Interviewer: The target is a PrtN family pyocin activator from Roseobacteraceae, possibly a single domain of it: MQTIFMLMGRYDARVMVPLEAVRQDFFPELSLNLLKTKTDSGEIPLVVTRLGSSQKSGRMVHVKDLADFLDEQVKKARTEARRKAA

The binder is a nanobody, numbered sequentially along its chain, and starts as: QVQLAESGGGLVQPGGSLRLSCSASGGGAIFITMGWYRQAPGKQRELVASILLFLDSGTNYADSVKGRFTISRDNVEKRVYLEMNNLKPEDTAVYYCNAQGIRTDYWGQGTQVTVSS

In silico complex, binder last:
Amino acid sequence: MQTIFMLMGRYDARVMVPLEAVRQDFFPELSLNLLKTKTDSGEIPLVVTRLGSSQKSGRMVHVKDLADFLDEQVKKARTEARRKAA
Amino acid sequence: QVQLAESGGGLVQPGGSLRLSCSASGGGAIFITMGWYRQAPGKQRELVASILLFLDSGTNYADSVKGRFTISRDNVEKRVYLEMNNLKPEDTAVYYCNAQGIRTDYWGQGTQVTVSS
Repeated sequence: MQTIFMLMGRYDARVMVPLEAVRQDFFPELSLNLLKTKTDSGEIPLVVTRLGSSQKSGRMVHVKDLADFLDEQVKKARTEARRKAA
Repeated sequence: QVQLAESGGGLVQPGGSLRLSCSASGGGAIFITMGWYRQAPGKQRELVASILLFLDSGTNYADSVKGRFTISRDNVEKRVYLEMNNLKPEDTAVYYCNAQGIRTDYWGQGTQVTVSS
């Protein structure tokens, strides 16, 4: 099963999802503000888009960008499991 | 807050079997993997088995347990099992459940497995 299909099922086929929904699912240990900071800085290499020009405009994540990010984390996780053991 | 609970450890004779279980609770977090690590006294912690939760099943086993141990998952719940067959004295250790999130690993408190005559 491809990552994009899993995400479409979880987010009701939405193309853009709120960053808070992504936070709840994948970054429950971070506050929303901290996740904003880390994605803005590139520490977390997840692409985040603002819809609109105001500071009140919500931060959104395109499902394709989320899928790409998650696929990279799966690659890292396989490597890290061996490192944690060694 | 994510919490892991292990069960199924104990004392068993060589050649015997045990089934470990681990469940995750405390949120809607999605894990990339779950699995089992073990640590014997005076030794480093080592991977025993891991399984992908995120997509299709993918498994990884330490060479020392291949063919004897089987990891599986409950697709509906965040729960994994370790079936341990043909147990040997060198399998004696504390077994820790691990769940790997995007940035943070979660660990259980450990369950003792002792294989002795």

What is the site like?

Designer: It is mostly helical, with some loop residues, and mixes hydrophobic and charged side chains. All structures and binding outcomes here are computed, not measured.

Interviewer: The first step puts arginine in place of Phe54 in CDR2 and tyrosine in place of Ile102 in CDR3. The starting design has no reliable pose, so their contacts are unknown. Does predicted binding drop?

Designer: Yes, it drops. The variant has no dependable pose either, so contacts cannot explain why.

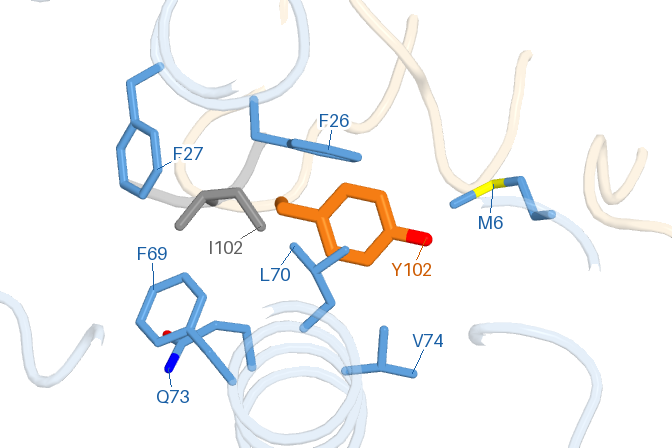
Tyrosine (new, orange) in place of Ile102 (old, gray), with target residues including Phe26, Phe69 and Gln73 in blue. Only one of the repeated predictions is pictured each time, with dashes for its possible hydrogen bonds; the text counts only contacts that most of the models share.

Interviewer: Does glycine in place of Asn98, in CDR3, enhance predicted affinity over the starting design?

Designer: No, it is diminished. Glycine may loosen the loop's base, but without a trustworthy pose that is conjecture.

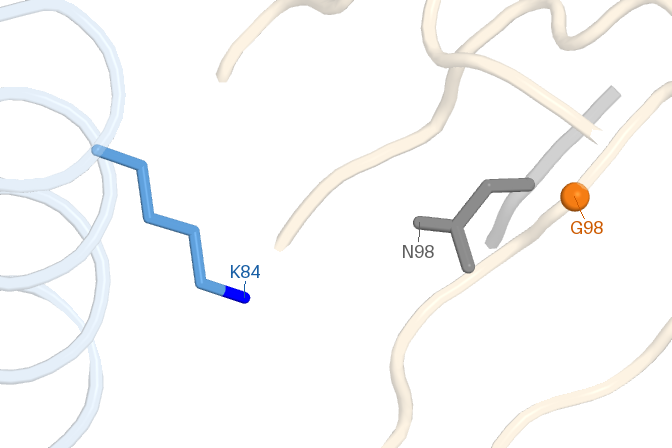
Glycine in place of Asn98, with target Lys84.

Interviewer: In CDR1, do aspartate in place of Gly28 and phenylalanine in place of Ile32 help or hurt?

Designer: They hurt predicted binding. The placement remains uncertain, so neither the added charge nor the bulk can be blamed.

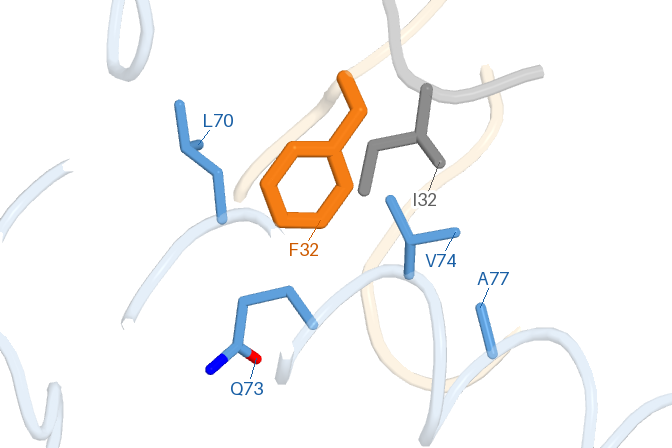
Phenylalanine in place of Ile32, with target Gln73, Val74 and Ala77.

Interviewer: Phenylalanine in place of Ile30 in CDR1, with lysine in place of Thr104 in CDR3: gain, loss or wash?

Designer: A predicted wash, still with no settled pose. The starting design stays.

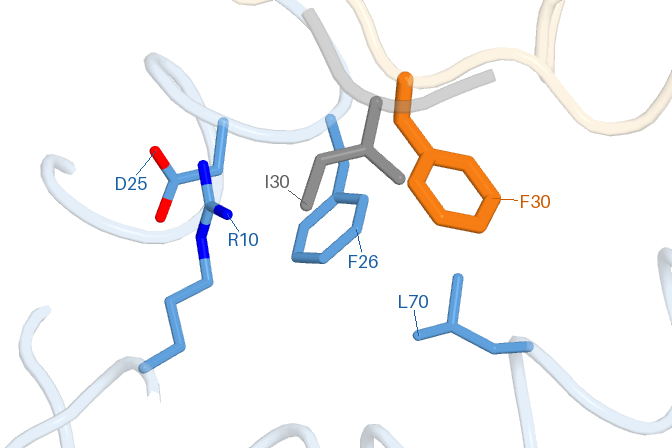
Phenylalanine in place of Ile30, with target Arg10, Asp25 and Phe26.

Interviewer: Judge proline in place of Leu55, in CDR2. Does predicted binding drop?

Designer: No, it climbs sharply, making this the best design so far. A credible pose appears, with Pro55 against target Thr3 and Val74. Proline restricts the backbone and may hold CDR2 in a shape that fits these helices.

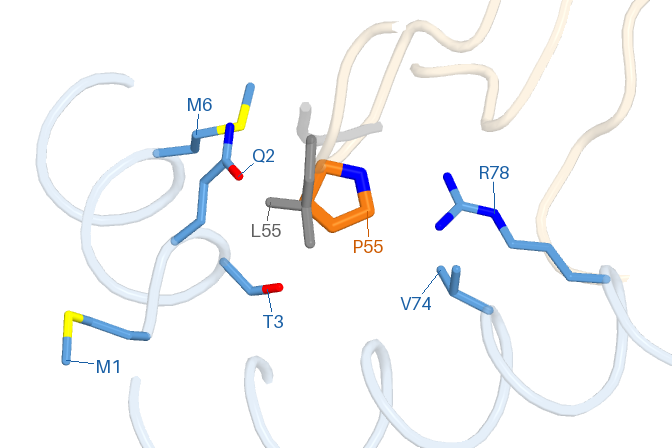
Proline in place of Leu55, with target Thr3, Met6 and Val74.

Interviewer: Now take aspartate in place of Leu52, a CDR2 residue resting against target Arg78, and tyrosine in place of Ile102, which touches target Phe26, Phe69, Leu70 and Gln73. Is predicted affinity enhanced?

Designer: No, it is greatly diminished, although Asp52 forms a salt bridge with that arginine. Tyr102 trades target Phe69 for Val74, and binder Phe54 loses target Phe26 and Leu70. A larger, more polar ring may fit this hydrophobic patch poorly, but either mutation could be responsible.

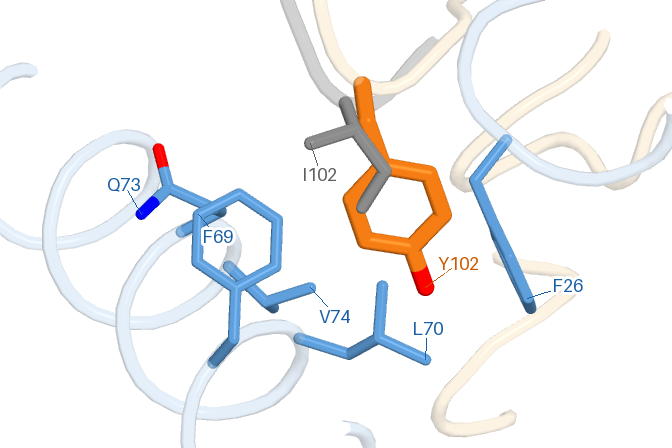
Tyrosine in place of Ile102, with target Phe26, Phe69, Leu70 and Val74.

Interviewer: Next is phenylalanine in place of Ile30, which touches target Arg10, Asp25 and Phe26, with serine in place of CDR2's Gly58, which has no stable partner. Help or hurt?

Designer: They help predicted binding, and both are kept. The pose shifts, and Phe30 lies against target Met6 and Phe26, retaining a backbone hydrogen bond to target Asp25. Ser58 hydrogen-bonds to target Arg78. The aromatic packing, the new bond or both could contribute.

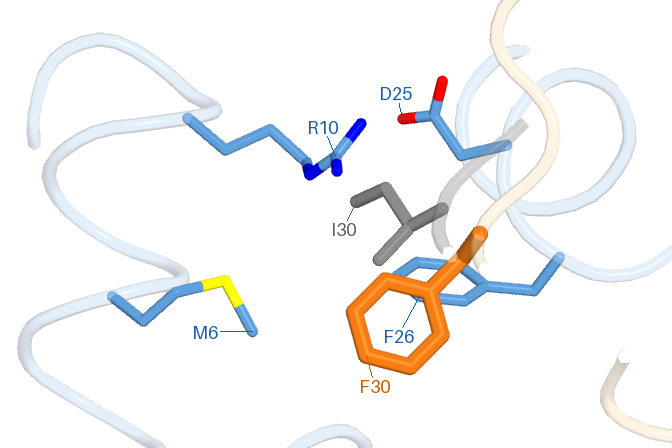
Phenylalanine in place of Ile30, with target Met6, Asp25 and Phe26.

Interviewer: In CDR2, Asp56 makes a salt bridge to target Arg78, alongside Ser58's hydrogen bond. Threonine in place of Asp56 and glycine in place of Ser58: gain, loss or wash?

Designer: A large predicted loss, and the pose becomes unreliable. Removing both polar partners of that arginine probably releases an anchor, though their shares cannot be separated.

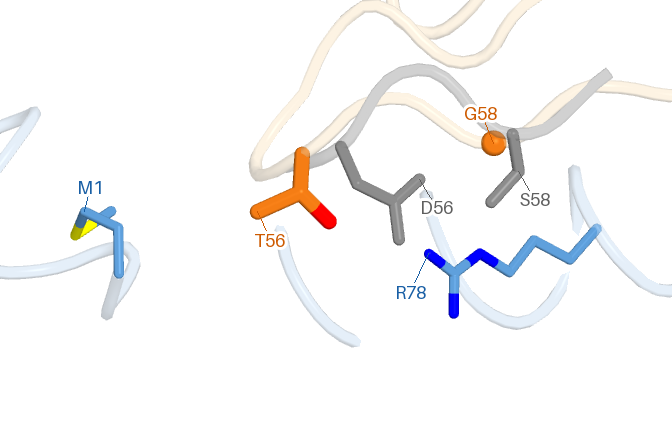
Threonine in place of Asp56 and glycine in place of Ser58, with target Met1 and Arg78.

Interviewer: In CDR3, judge valine in place of Gln100, which grazes target Ala77, and leucine in place of Arg103. On the target, that arginine touches Phe27 and Ile44, pairs with Glu29 and Glu43, and sits near the like-charged Lys38. Does predicted binding drop?

Designer: Yes, it drops. Val100 still only grazes the alanine, while Leu103 touches target Glu29, Leu30 and Ile44. Losing the salt bridges may outweigh any relief from repulsion.

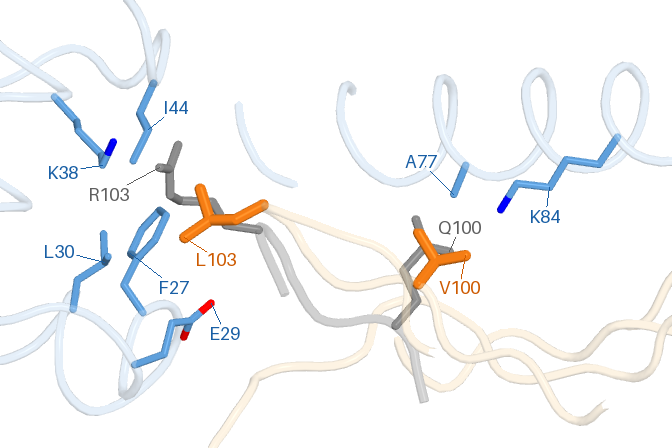
Leucine in place of Arg103 and valine in place of Gln100, with target Glu29, Ile44 and Ala77.

Interviewer: Consider lysine in place of Gly28, which brushes target Asp25, and leucine in place of Ile32, which meets target Gln73 and Val74. Is predicted affinity enhanced over the best design so far?

Designer: Yes, enhanced, and both carry forward. Lys28 forms a salt bridge with target Asp25, while Leu32 keeps the old contacts and adds target Ala77. Charge pairing and a closer fit along the helix are both plausible reasons.

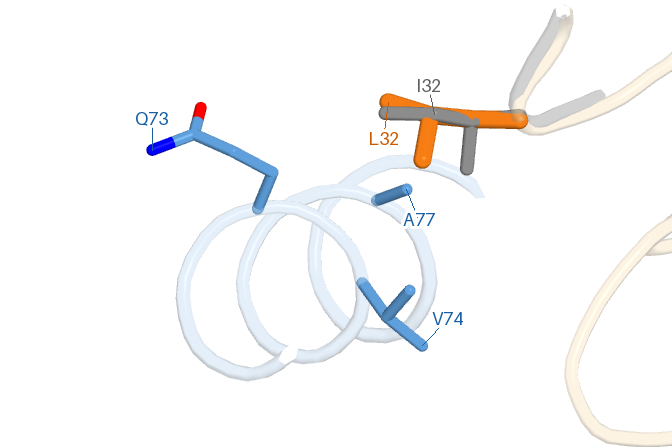
Leucine in place of Ile32, with target Gln73, Val74 and Ala77.

Interviewer: What about leucine in place of CDR1's Phe31, which has no lasting contact, and leucine in place of Arg103, still paired with target Glu29? Help or hurt?

Designer: They hurt predicted binding. Leu31 finds no steady partner, and Leu103 cannot make the salt bridge. The pose shifts, giving framework Tyr37 new contacts but costing CDR1 its bonds to target Asp25. Those polar losses may explain the decline.

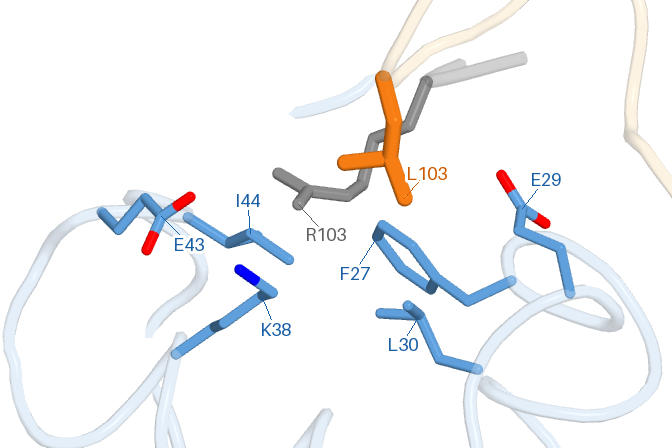
Leucine in place of Arg103, with target Phe27, Glu29 and Ile44.

Interviewer: Then comes leucine in place of CDR2's Ser50, which skims target Ala81, and leucine in place of Ile102, nestled among target Phe26, Phe27, Phe69 and Gln73. Gain, loss or wash?

Designer: A large predicted loss. Yet Leu50 sits against the alanine, and Leu102 keeps those neighbors and adds target Leu70. Framework Asn60 loses target Arg82, but the contacts do not really explain so steep a fall.

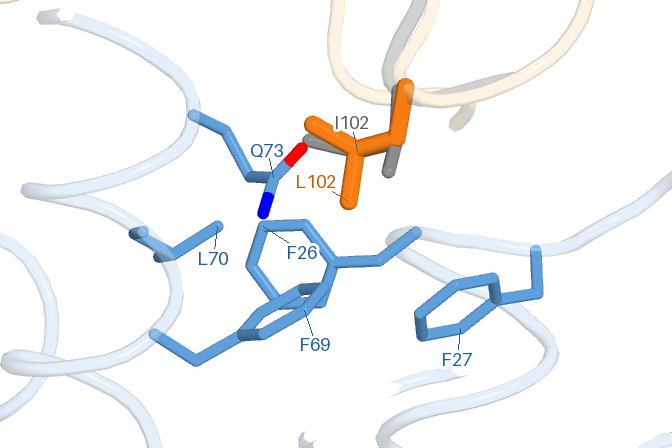
Leucine in place of Ile102, with target Phe26, Phe27, Phe69 and Leu70.

Interviewer: Judge leucine in place of Arg103 alone, where arginine engages target Phe27, Glu29 and Ile44. Does predicted binding drop?

Designer: Yes, it drops, so this mutation is costly by itself. Leu103 touches target Leu30 and Ile44, but the salt bridge is gone, and binder Lys28 and Phe30 again lose their bonds to target Asp25. The arginine seems to help position CDR1 as well as its own loop.

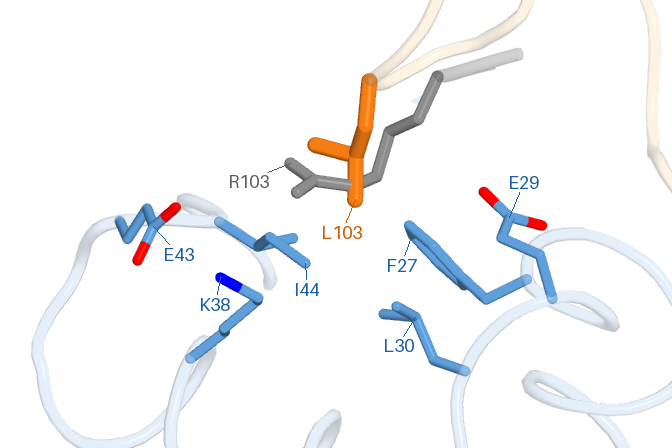
Leucine in place of Arg103, with target Glu29, Leu30 and Ile44.

Interviewer: Take lysine in place of CDR1's Ala29, in faint contact with target Gln24, Asp25 and Pro28, and glutamate in place of Leu52, against target Arg78. Is predicted affinity enhanced?

Designer: No, it is greatly diminished, and no convincing pose remains. An acid at binder position 52 might compete with binder Asp56 for that arginine, which would also fit the earlier aspartate, but neither acid comes alone.

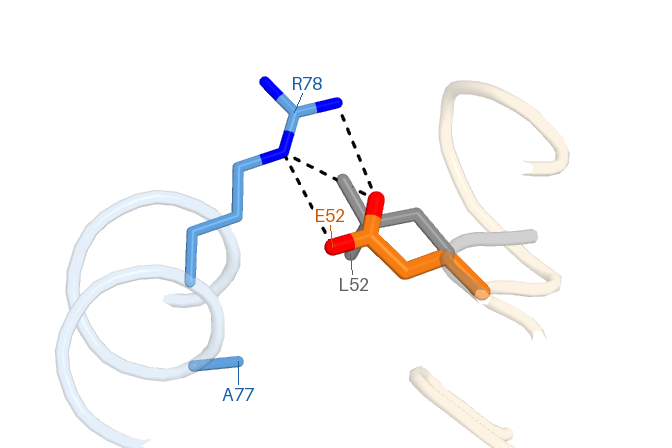
Glutamate in place of Leu52, with target Ala77 and Arg78.

Interviewer: Do leucine in place of Phe30, which lies on target Met6 and Phe26, and histidine in place of Leu52, beside target Arg78, help or hurt?

Designer: They hurt predicted binding badly. His52 still meets the arginine, while Leu30 exchanges target Met6 for Arg10. Binder Lys28 loses its salt bridge, and binder Tyr37 its hydrogen bond to target Lys84. The disturbance appears to spread across the interface, and could start from either mutation.

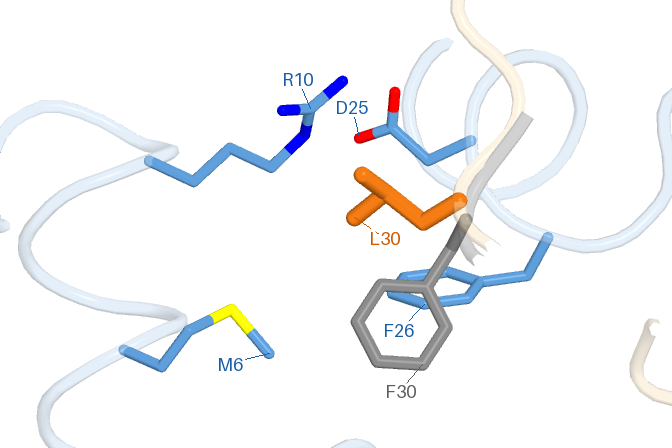
Leucine in place of Phe30, with target Met6, Arg10 and Phe26.

Interviewer: And glycine in place of Phe30 alone, removing the ring from target Met6 and Phe26: gain, loss or wash?

Designer: A predicted wash, so Phe30 stays. Gly30 keeps the backbone hydrogen bond to target Asp25. Binder Lys28 loses its salt bridge but gains a backbone bond to target Arg10, and binder Phe54 reaches target Leu70. The ring seems dispensable, perhaps because other contacts compensate.

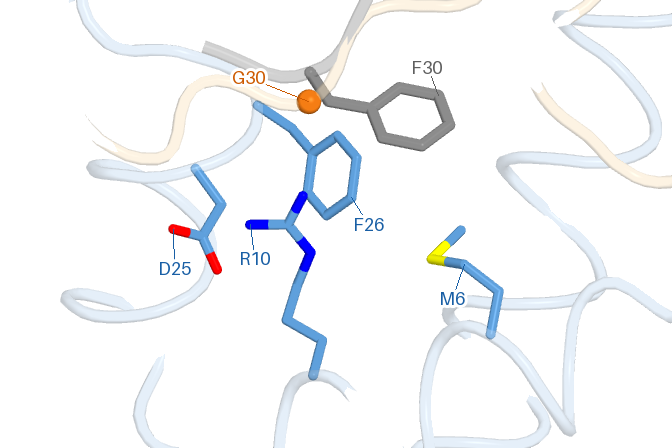
Glycine in place of Phe30, with target Met6, Arg10, Asp25 and Phe26.

Interviewer: Which design comes out best overall?

Designer: The one carrying Lys28, Phe30, Leu32, Pro55 and Ser58, which has a confidently modelled interface and is predicted to bind far better than the start: QVQLAESGGGLVQPGGSLRLSCSASGGKAFFLTMGWYRQAPGKQRELVASILLFPDSSTNYADSVKGRFTISRDNVEKRVYLEMNNLKPEDTAVYYCNAQGIRTDYWGQGTQVTVSS

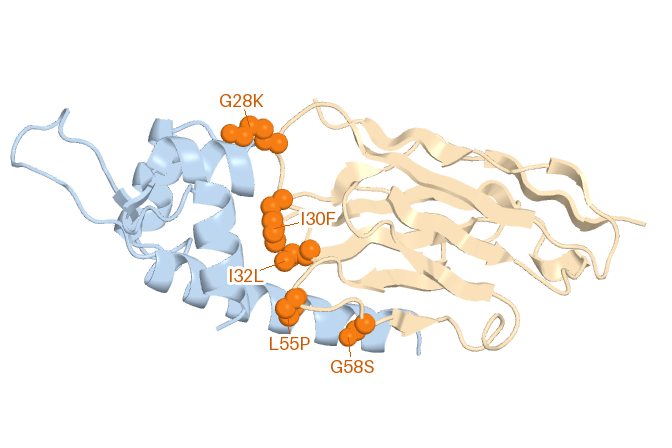
The whole final complex, with the target pale blue, the binder pale orange and side chains that differ from the start as orange spheres.

Interviewer: What does this target want from a binder?

Designer: In CDR2, the predictions favor Pro55, the only mutation to bring a gain on its own. They also favor surrounding target Arg78 with hydrophobic Leu52, acidic Asp56 and hydrogen-bonding Ser58. In CDR3, they favor branched, hydrophobic Ile102 among the target's phenylalanines, and long, positive Arg103 beside target Glu29.

In CDR1, they favor positive Lys28 near target Asp25 together with aliphatic Leu32 against the helix, while binder position 30 can keep its backbone bond without a side chain.

They argue against leucine at binder position 103, and against stripping both polar partners from target Arg78. Acids or histidine at binder position 52, and tyrosine or leucine at 102, also look best avoided, though that evidence comes only from paired mutations.